# Mutating a nanobody against a HicB-like antitoxin

The starting design was a 120-residue nanobody (VHH) modelled against a HicB-like antitoxin domain-containing protein from Lactobacillaceae. It lay across the target's strands, with CDR3 reaching a helix. All structures and outcomes here were computed, so they are plausible estimates rather than measurements.

Target sequence: MSKTKIVVYPAVFIQDIETQTFTIIFPDIPSAISQADTLGDALVNAEEVLGLMLYDEAALPTPSSAEKVQQAYPHDRVQLVAVDLIKAAKTVTKPLVKKNTTIPADLAREASERGINFSAVLTQALKRELEKA

Starting nanobody: QLQLQESGPGLVKPSETLSLTCTVSGGSVLDKHAASGWIRQPPGKGLEWIGHILYIGRTFYNPSLENRVTISVDTSKNQFSLKLSSVTAADTAVYYCARQDYGKKGLDHRGQGTLVTVSS

Predicted starting complex, target first:
Amino acid sequence: MSKTKIVVYPAVFIQDIETQTFTIIFPDIPSAISQADTLGDALVNAEEVLGLMLYDEAALPTPSSAEKVQQAYPHDRVQLVAVDLIKAAKTVTKPLVKKNTTIPADLAREASERGINFSAVLTQALKRELEKA
Amino acid sequence: QLQLQESGPGLVKPSETLSLTCTVSGGSVLDKHAASGWIRQPPGKGLEWIGHILYIGRTFYNPSLENRVTISVDTSKNQFSLKLSSVTAADTAVYYCARQDYGKKGLDHRGQGTLVTVSS
Repeated sequence: MSKTKIVVYPAVFIQDIETQTFTIIFPDIPSAISQADTLGDALVNAEEVLGLMLYDEAALPTPSSAEKVQQAYPHDRVQLVAVDLIKAAKTVTKPLVKKNTTIPADLAREASERGINFSAVLTQALKRELEKA
Repeated sequence: QLQLQESGPGLVKPSETLSLTCTVSGGSVLDKHAASGWIRQPPGKGLEWIGHILYIGRTFYNPSLENRVTISVDTSKNQFSLKLSSVTAADTAVYYCARQDYGKKGLDHRGQGTLVTVSS
């Protein structure tokens, strides 16, 4: 039982000739701008930024047609990008859970004396571990 | 710390050109990871994007304004500018320059805004 809310908007993929990097814009959502070094990453980043900008919007802009956008950007790659706004909302609003753990007492004391936020440090460390292949 | 500051006339006559400058400090006016742009807020209304200039020098504009808008950059002064031609009373608004970081939400990099009134 999963709910989805799929929306689709045209995106313009502007490639810098010198660096080969892509800038992604959405004509209907001016704040949705992203970038990537490859086309594959550009497609991923386009979906992510589209979801980020729209997941909490009460009124969604009407999508332009890809054909009209291509006419406005005749030398750039234009293609439709889809995102599931329910999935995007879950990703952005990441719920927090409590995890009990044990660490060496001297480490805990020293970290507390320095005002270190244990949860923030743990979150960053877990992110690094999860990025490993 | 990146800071943006708008400057320009607060009063513009109908049919003339509104011209504003944004001075950037604590960072570069052109950044590979952000677009520089202009937004405005007419009295009693929400924010309206005017346009952006990208690191590569490409511009894109709000379609409702695109025939009247020019955004340009002066890297030697670390500034970018807005020109809006043929103004009417509908163009009265608070104008903000802003930086839109790629893949991020929010306008943490926005000037304090400057009111521009279009009046005879």

Numbering is sequential along each chain and follows no antibody scheme. In CDR3, Y102 lay against target I33, S34 and Q35, G103 formed a backbone-to-backbone hydrogen bond with target I33, and K105 paired with target D56. CDR2 covered a largely hydrophobic surface, CDR1 hydrogen-bonded to target Q35, and framework W49 rested on target P30 and S31. Each new design was made from the best so far, the incumbent, and compared with it.

## Design 1: K32D+F60L+K105L

The backbone of K32 hydrogen-bonded to target Q35, and F60 covered target I25, P30 and I33. Besides its salt bridge, K105 touched target L52 and M53 and hydrogen-bonded to the former's backbone.

Together, the mutations were predicted to destabilize the complex severely. No reliable pose emerged. Losing the lysine's charge pairing may have contributed, but the three effects could not be separated.

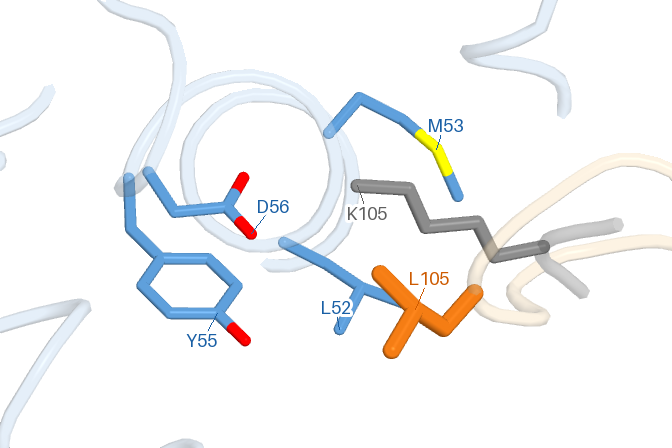
K105L beside target L52, M53, Y55 and D56, with the old side chain gray, the new one orange and target residues blue. These views use one predicted model apiece and draw its polar contacts as dashes; the discussion ignores those that don't recur across predictions.

## Design 2: I56Q+F60Y

In CDR2, I56 grazed target I14 and D16, while F60 sat on target I25, P30 and I33. Predicted stability was essentially unchanged, and the incumbent stayed.

Q56 hydrogen-bonded to target D16, and Y60 kept the ring's contacts while bonding to the backbone of target P30. Polar groups give up water to form such bonds, which may have cancelled the gain.

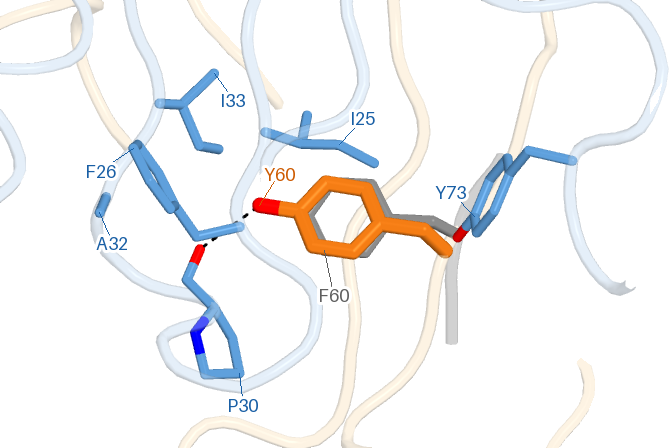
F60Y among target I25, P30, I33 and Y73.

## Design 3: A35G+R58S+Y102F

Binder A35 brushed target I33, R58 touched target I14 and paired with target D76, and Y102 lay along target I33 to Q35. A large destabilization was predicted, and the nanobody could not be placed with confidence. A methyl group, a salt bridge and a hydroxyl had all gone at once, leaving the cause open.

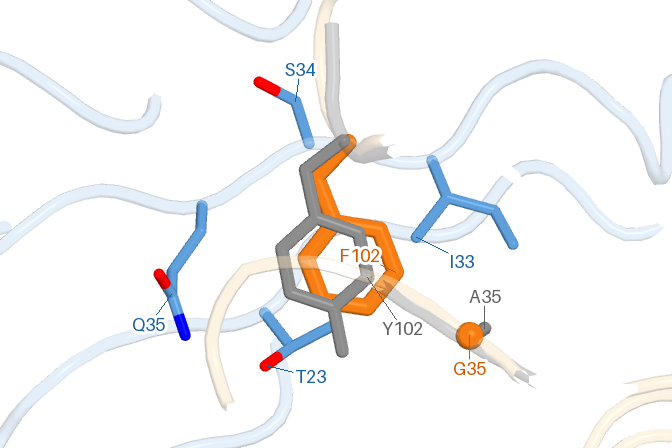
Y102F+A35G laid onto the earlier pose, near target T23, I33, S34 and Q35.

## Design 4: Y102N

Here only Y102 changed, exchanging the ring on target I33, S34 and Q35 for a small amide. This was predicted to destabilize the complex greatly, leaving no dependable pose. Asparagine was probably too short and polar to replace tyrosine's broad contact with the strand.

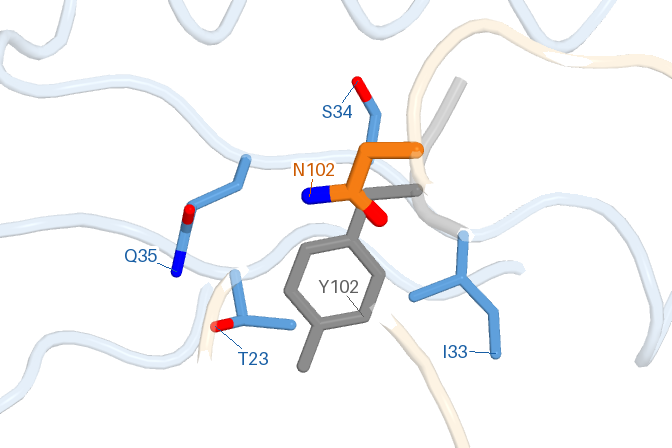
Y102N laid onto the earlier pose, beside target T23, I33, S34 and Q35.

## Design 5: Q100L

Q100 in CDR3 rested against target S31. With leucine, the complex was predicted to be about as stable as before, so the mutation was not kept. L100 touched target I33 instead, apparently trading one modest contact for another.

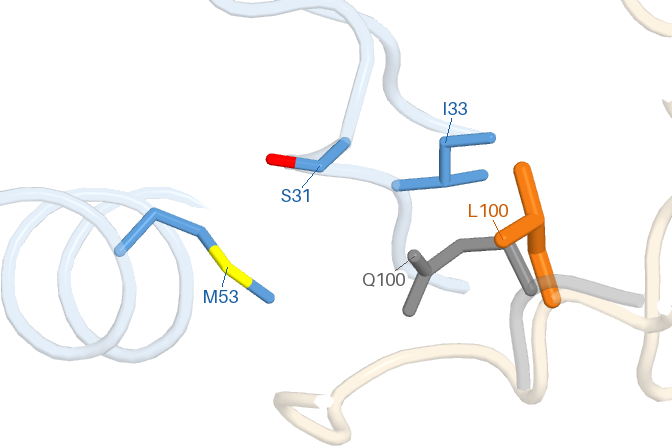
Q100L with target S31, I33 and M53.

## Design 6: Y102F+G103S

Both binder residues met the same strand, Y102 through its packing and G103 through its backbone bond to target I33. The prediction was a strongly destabilized complex with no trustworthy arrangement. Serine may have crowded the close backbone pairing, or the tyrosine hydroxyl may have mattered, since Design 3 also lacked it.

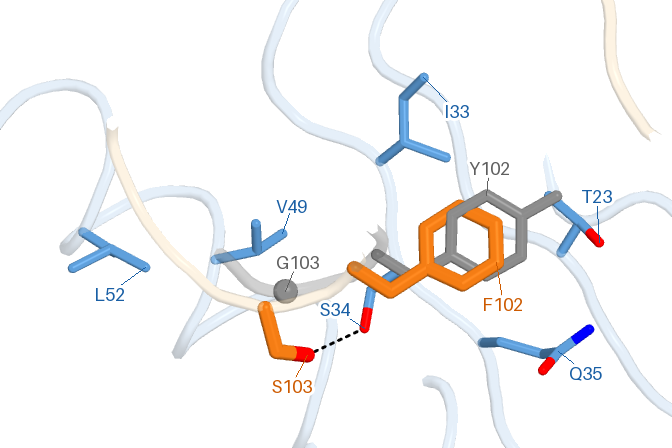
Y102F+G103S near target I33, S34, Q35, V49 and L52.

## Design 7: L54N+Q100I+K105S

L54 touched target T23, Q100 touched target S31, and K105 engaged target L52, M53 and D56. Changing all three was predicted to destabilize the complex sharply, and the binding position became uncertain. As in Design 1, the lysine was lost, which suggested a role for its length and charge without isolating one.

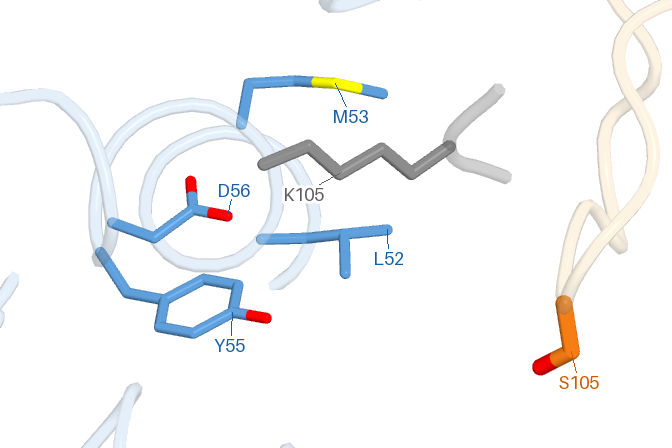
K105S laid onto the earlier pose, facing target L52, M53, Y55 and D56.

## Design 8: I56L+Y102W

I56 made only glancing contact with target I14 and D16, whereas Y102 covered target I33 to Q35. Predicted stability fell steeply, with no credible pose to inspect. Tryptophan's larger ring may not have fitted the tyrosine's site, although I56L could also have contributed.

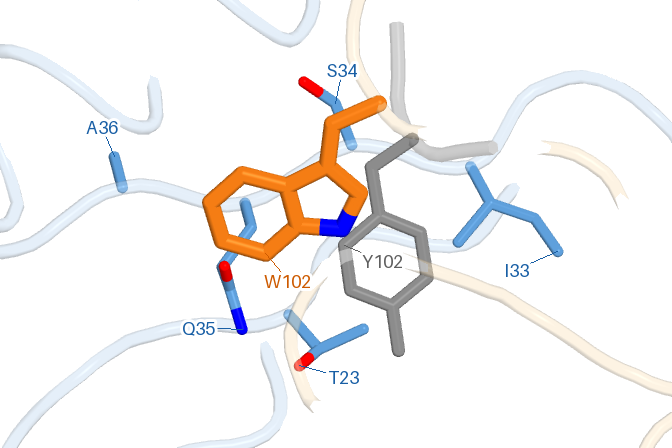
Y102W laid onto the earlier pose, against target T23 and I33 to A36.

## Design 9: R58K

R58 in CDR2 leaned on target I14 and formed a salt bridge with target D76. Lysine was predicted to destabilize the complex, so the starting design remained the incumbent.

K58 kept both interactions and also touched target Y73, so the contacts alone did not explain the loss. Arginine's flat guanidinium group may have paired better with the carboxylate.

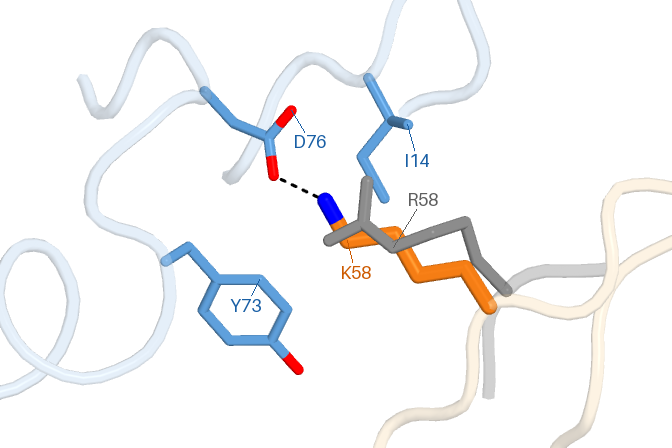
R58K with target I14, Y73 and D76.

## Design 10: F60I+D101L

F60 spanned target I25, P30 and I33, while D101 in CDR3 had no persistent target contact. The pair was predicted to stabilize the complex and became the incumbent.

I60 touched only target I25, and L101 still made no lasting contact. Elsewhere, Q100 gained a hydrogen bond to the backbone of target S31, and binder H33 lost its bond to target Q35. The smaller residue at 60 may have let the interface resettle, or L101 may have altered CDR3's shape; neither mutation was tested alone.

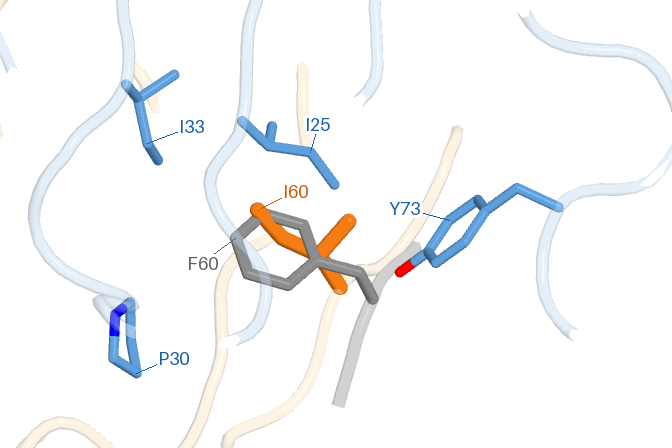
F60I beside target I25, P30, I33 and Y73.

## Design 11: Y55H

The binder's Y55, in CDR2, had no consistent contact with the target. Histidine brought a predicted stabilization and was carried forward with F60I+D101L.

H55 lightly brushed target T23 and Q35, and binder H33 regained its hydrogen bond to target Q35. Binder N62 and P63 lost contact with target P30 and P27, respectively. The smaller ring perhaps let CDR1 sit better against the strand.

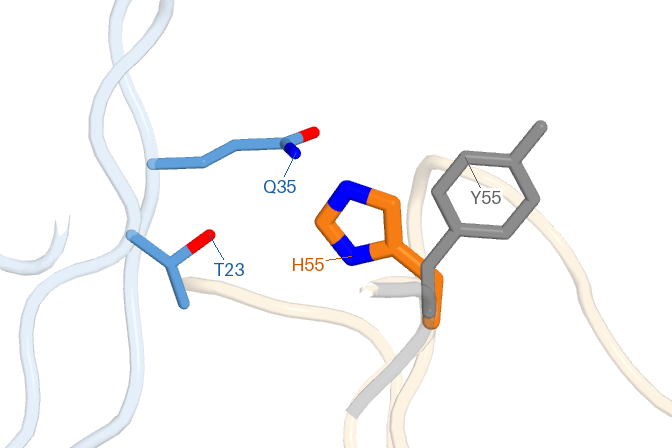
Y55H near target T23 and Q35.

## Design 12: Y102N

In the updated incumbent, Y102 still lay along target I33, S34 and Q35. Asparagine was again predicted to destabilize the complex severely, and no clear pose was found. The same result in two backgrounds strengthened the inference that this strand needed the tyrosine's broad surface.

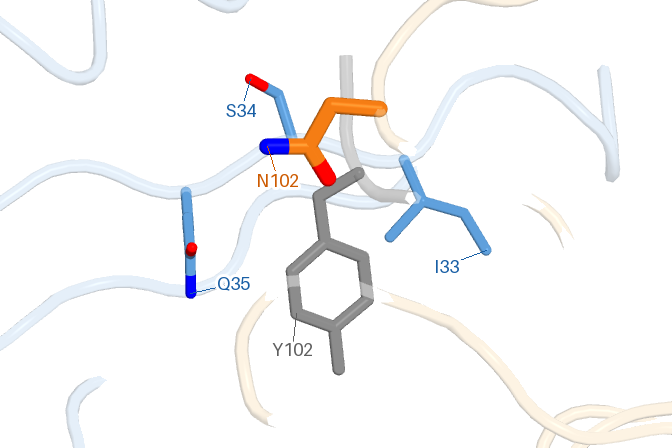
Y102N laid onto the earlier pose, alongside target I33, S34 and Q35.

## Design 13: L54I

L54 now rested on target I33. Its isomer left predicted stability about level and was not retained.

I54 touched target T23 instead, as did Y102, and binder N62 and P63 recovered their contacts. However, binder H33 lost its bond to target Q35, and I56 left target I14. These gains and losses plausibly balanced.

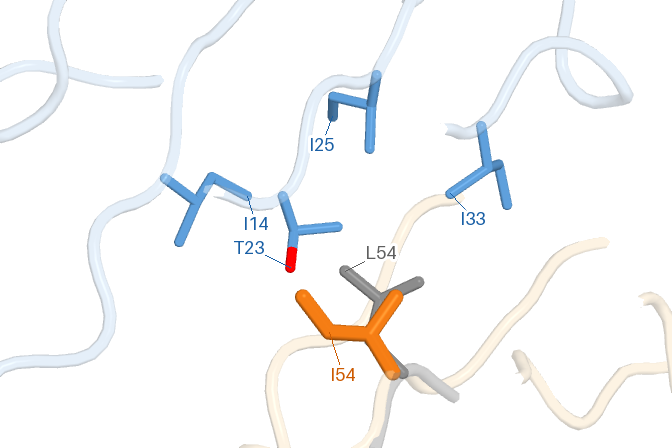
L54I among target I14, T23, I25 and I33.

## Design 14: S36L+H55A+L107F

Neither S36 in CDR1 nor L107 in CDR3 touched the target steadily, and H55 only skimmed target T23 and Q35. This combination was predicted to stabilize the complex and replaced the incumbent.

None of the new residues made lasting target contact, so the contacts offered no explanation. Larger hydrophobic side chains may have supported the loops from within the nanobody, but no single mutation could be credited.

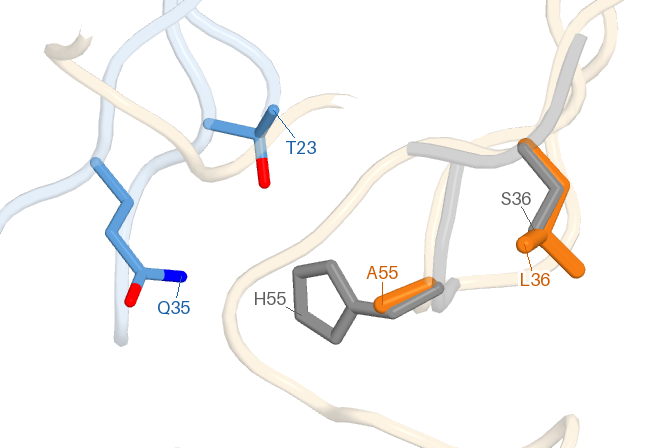
H55A+S36L with target T23 and Q35.

## Design 15: H52W+K105R

Binder H52 touched target I33, while K105 lay on target L52 and M53 and paired with target D56. The mutations were predicted neither to stabilize nor to destabilize the complex appreciably, and the incumbent stood.

W52 kept its contact and hydrogen-bonded to the backbone of target P30. R105 kept the lysine's interactions, adding a salt bridge to target E57 and hydrogen bonds to target Y55 and the target L52 backbone. Q100, however, lost its bond to target S31. That loss and the cost of shedding water may have offset the additions.

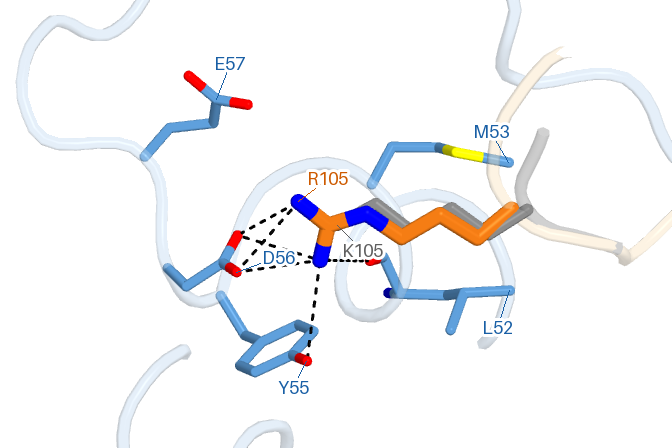
R105 replacing K105 beside target L52, M53, Y55, D56 and E57.

## The final design

Design 14 was the best overall, carrying S36L+Y55A+F60I+D101L+L107F relative to the start. Its modelled interface was confident, and its complex was predicted to be far more stable than the original. Of the mutated residues, only I60 steadily touched the target.

Final nanobody: QLQLQESGPGLVKPSETLSLTCTVSGGSVLDKHAALGWIRQPPGKGLEWIGHILAIGRTIYNPSLENRVTISVDTSKNQFSLKLSSVTAADTAVYYCARQLYGKKGFDHRGQGTLVTVSS

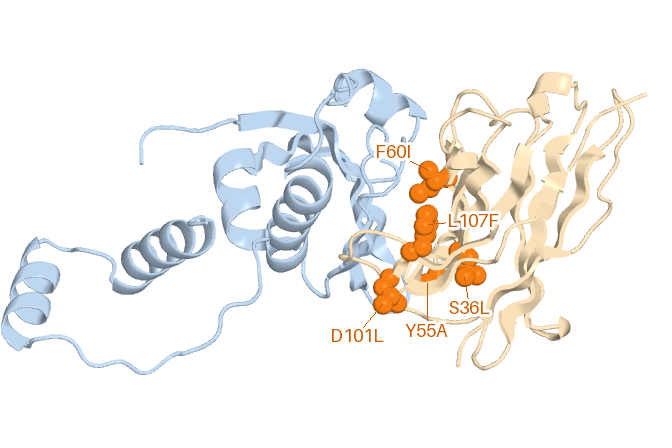
The whole final complex, with the target pale blue, the binder pale orange and side chains that differ from the start as orange spheres.

## What this target wants from a binder

The predictions favored a CDR3 fitted closely to the target strand from I33 to Q35, with tyrosine at 102 as the best-supported requirement and glycine at 103 pairing backbones. They also favored long, positive side chains facing the target's aspartates: arginine over lysine at 58 for target D76, and apparently either at 105 for target D56.

Around these, the preferred model used aliphatic residues at binder 54, 56 and 60 to cover target I33, I14 and I25, while K32 and H33 hydrogen-bonded to target Q35. Predicted gains came with a smaller residue at binder 55 and with combinations placing hydrophobic residues at 36, 101 and 107, positions with little or no direct contact.

The predictions argued against a small polar residue at 102. Less certainly, because those mutations came in groups, they also disfavored other aromatics there, serine at 103 and an uncharged residue at 105. Extra hydrogen bonds and salt bridges did not reliably improve predicted stability.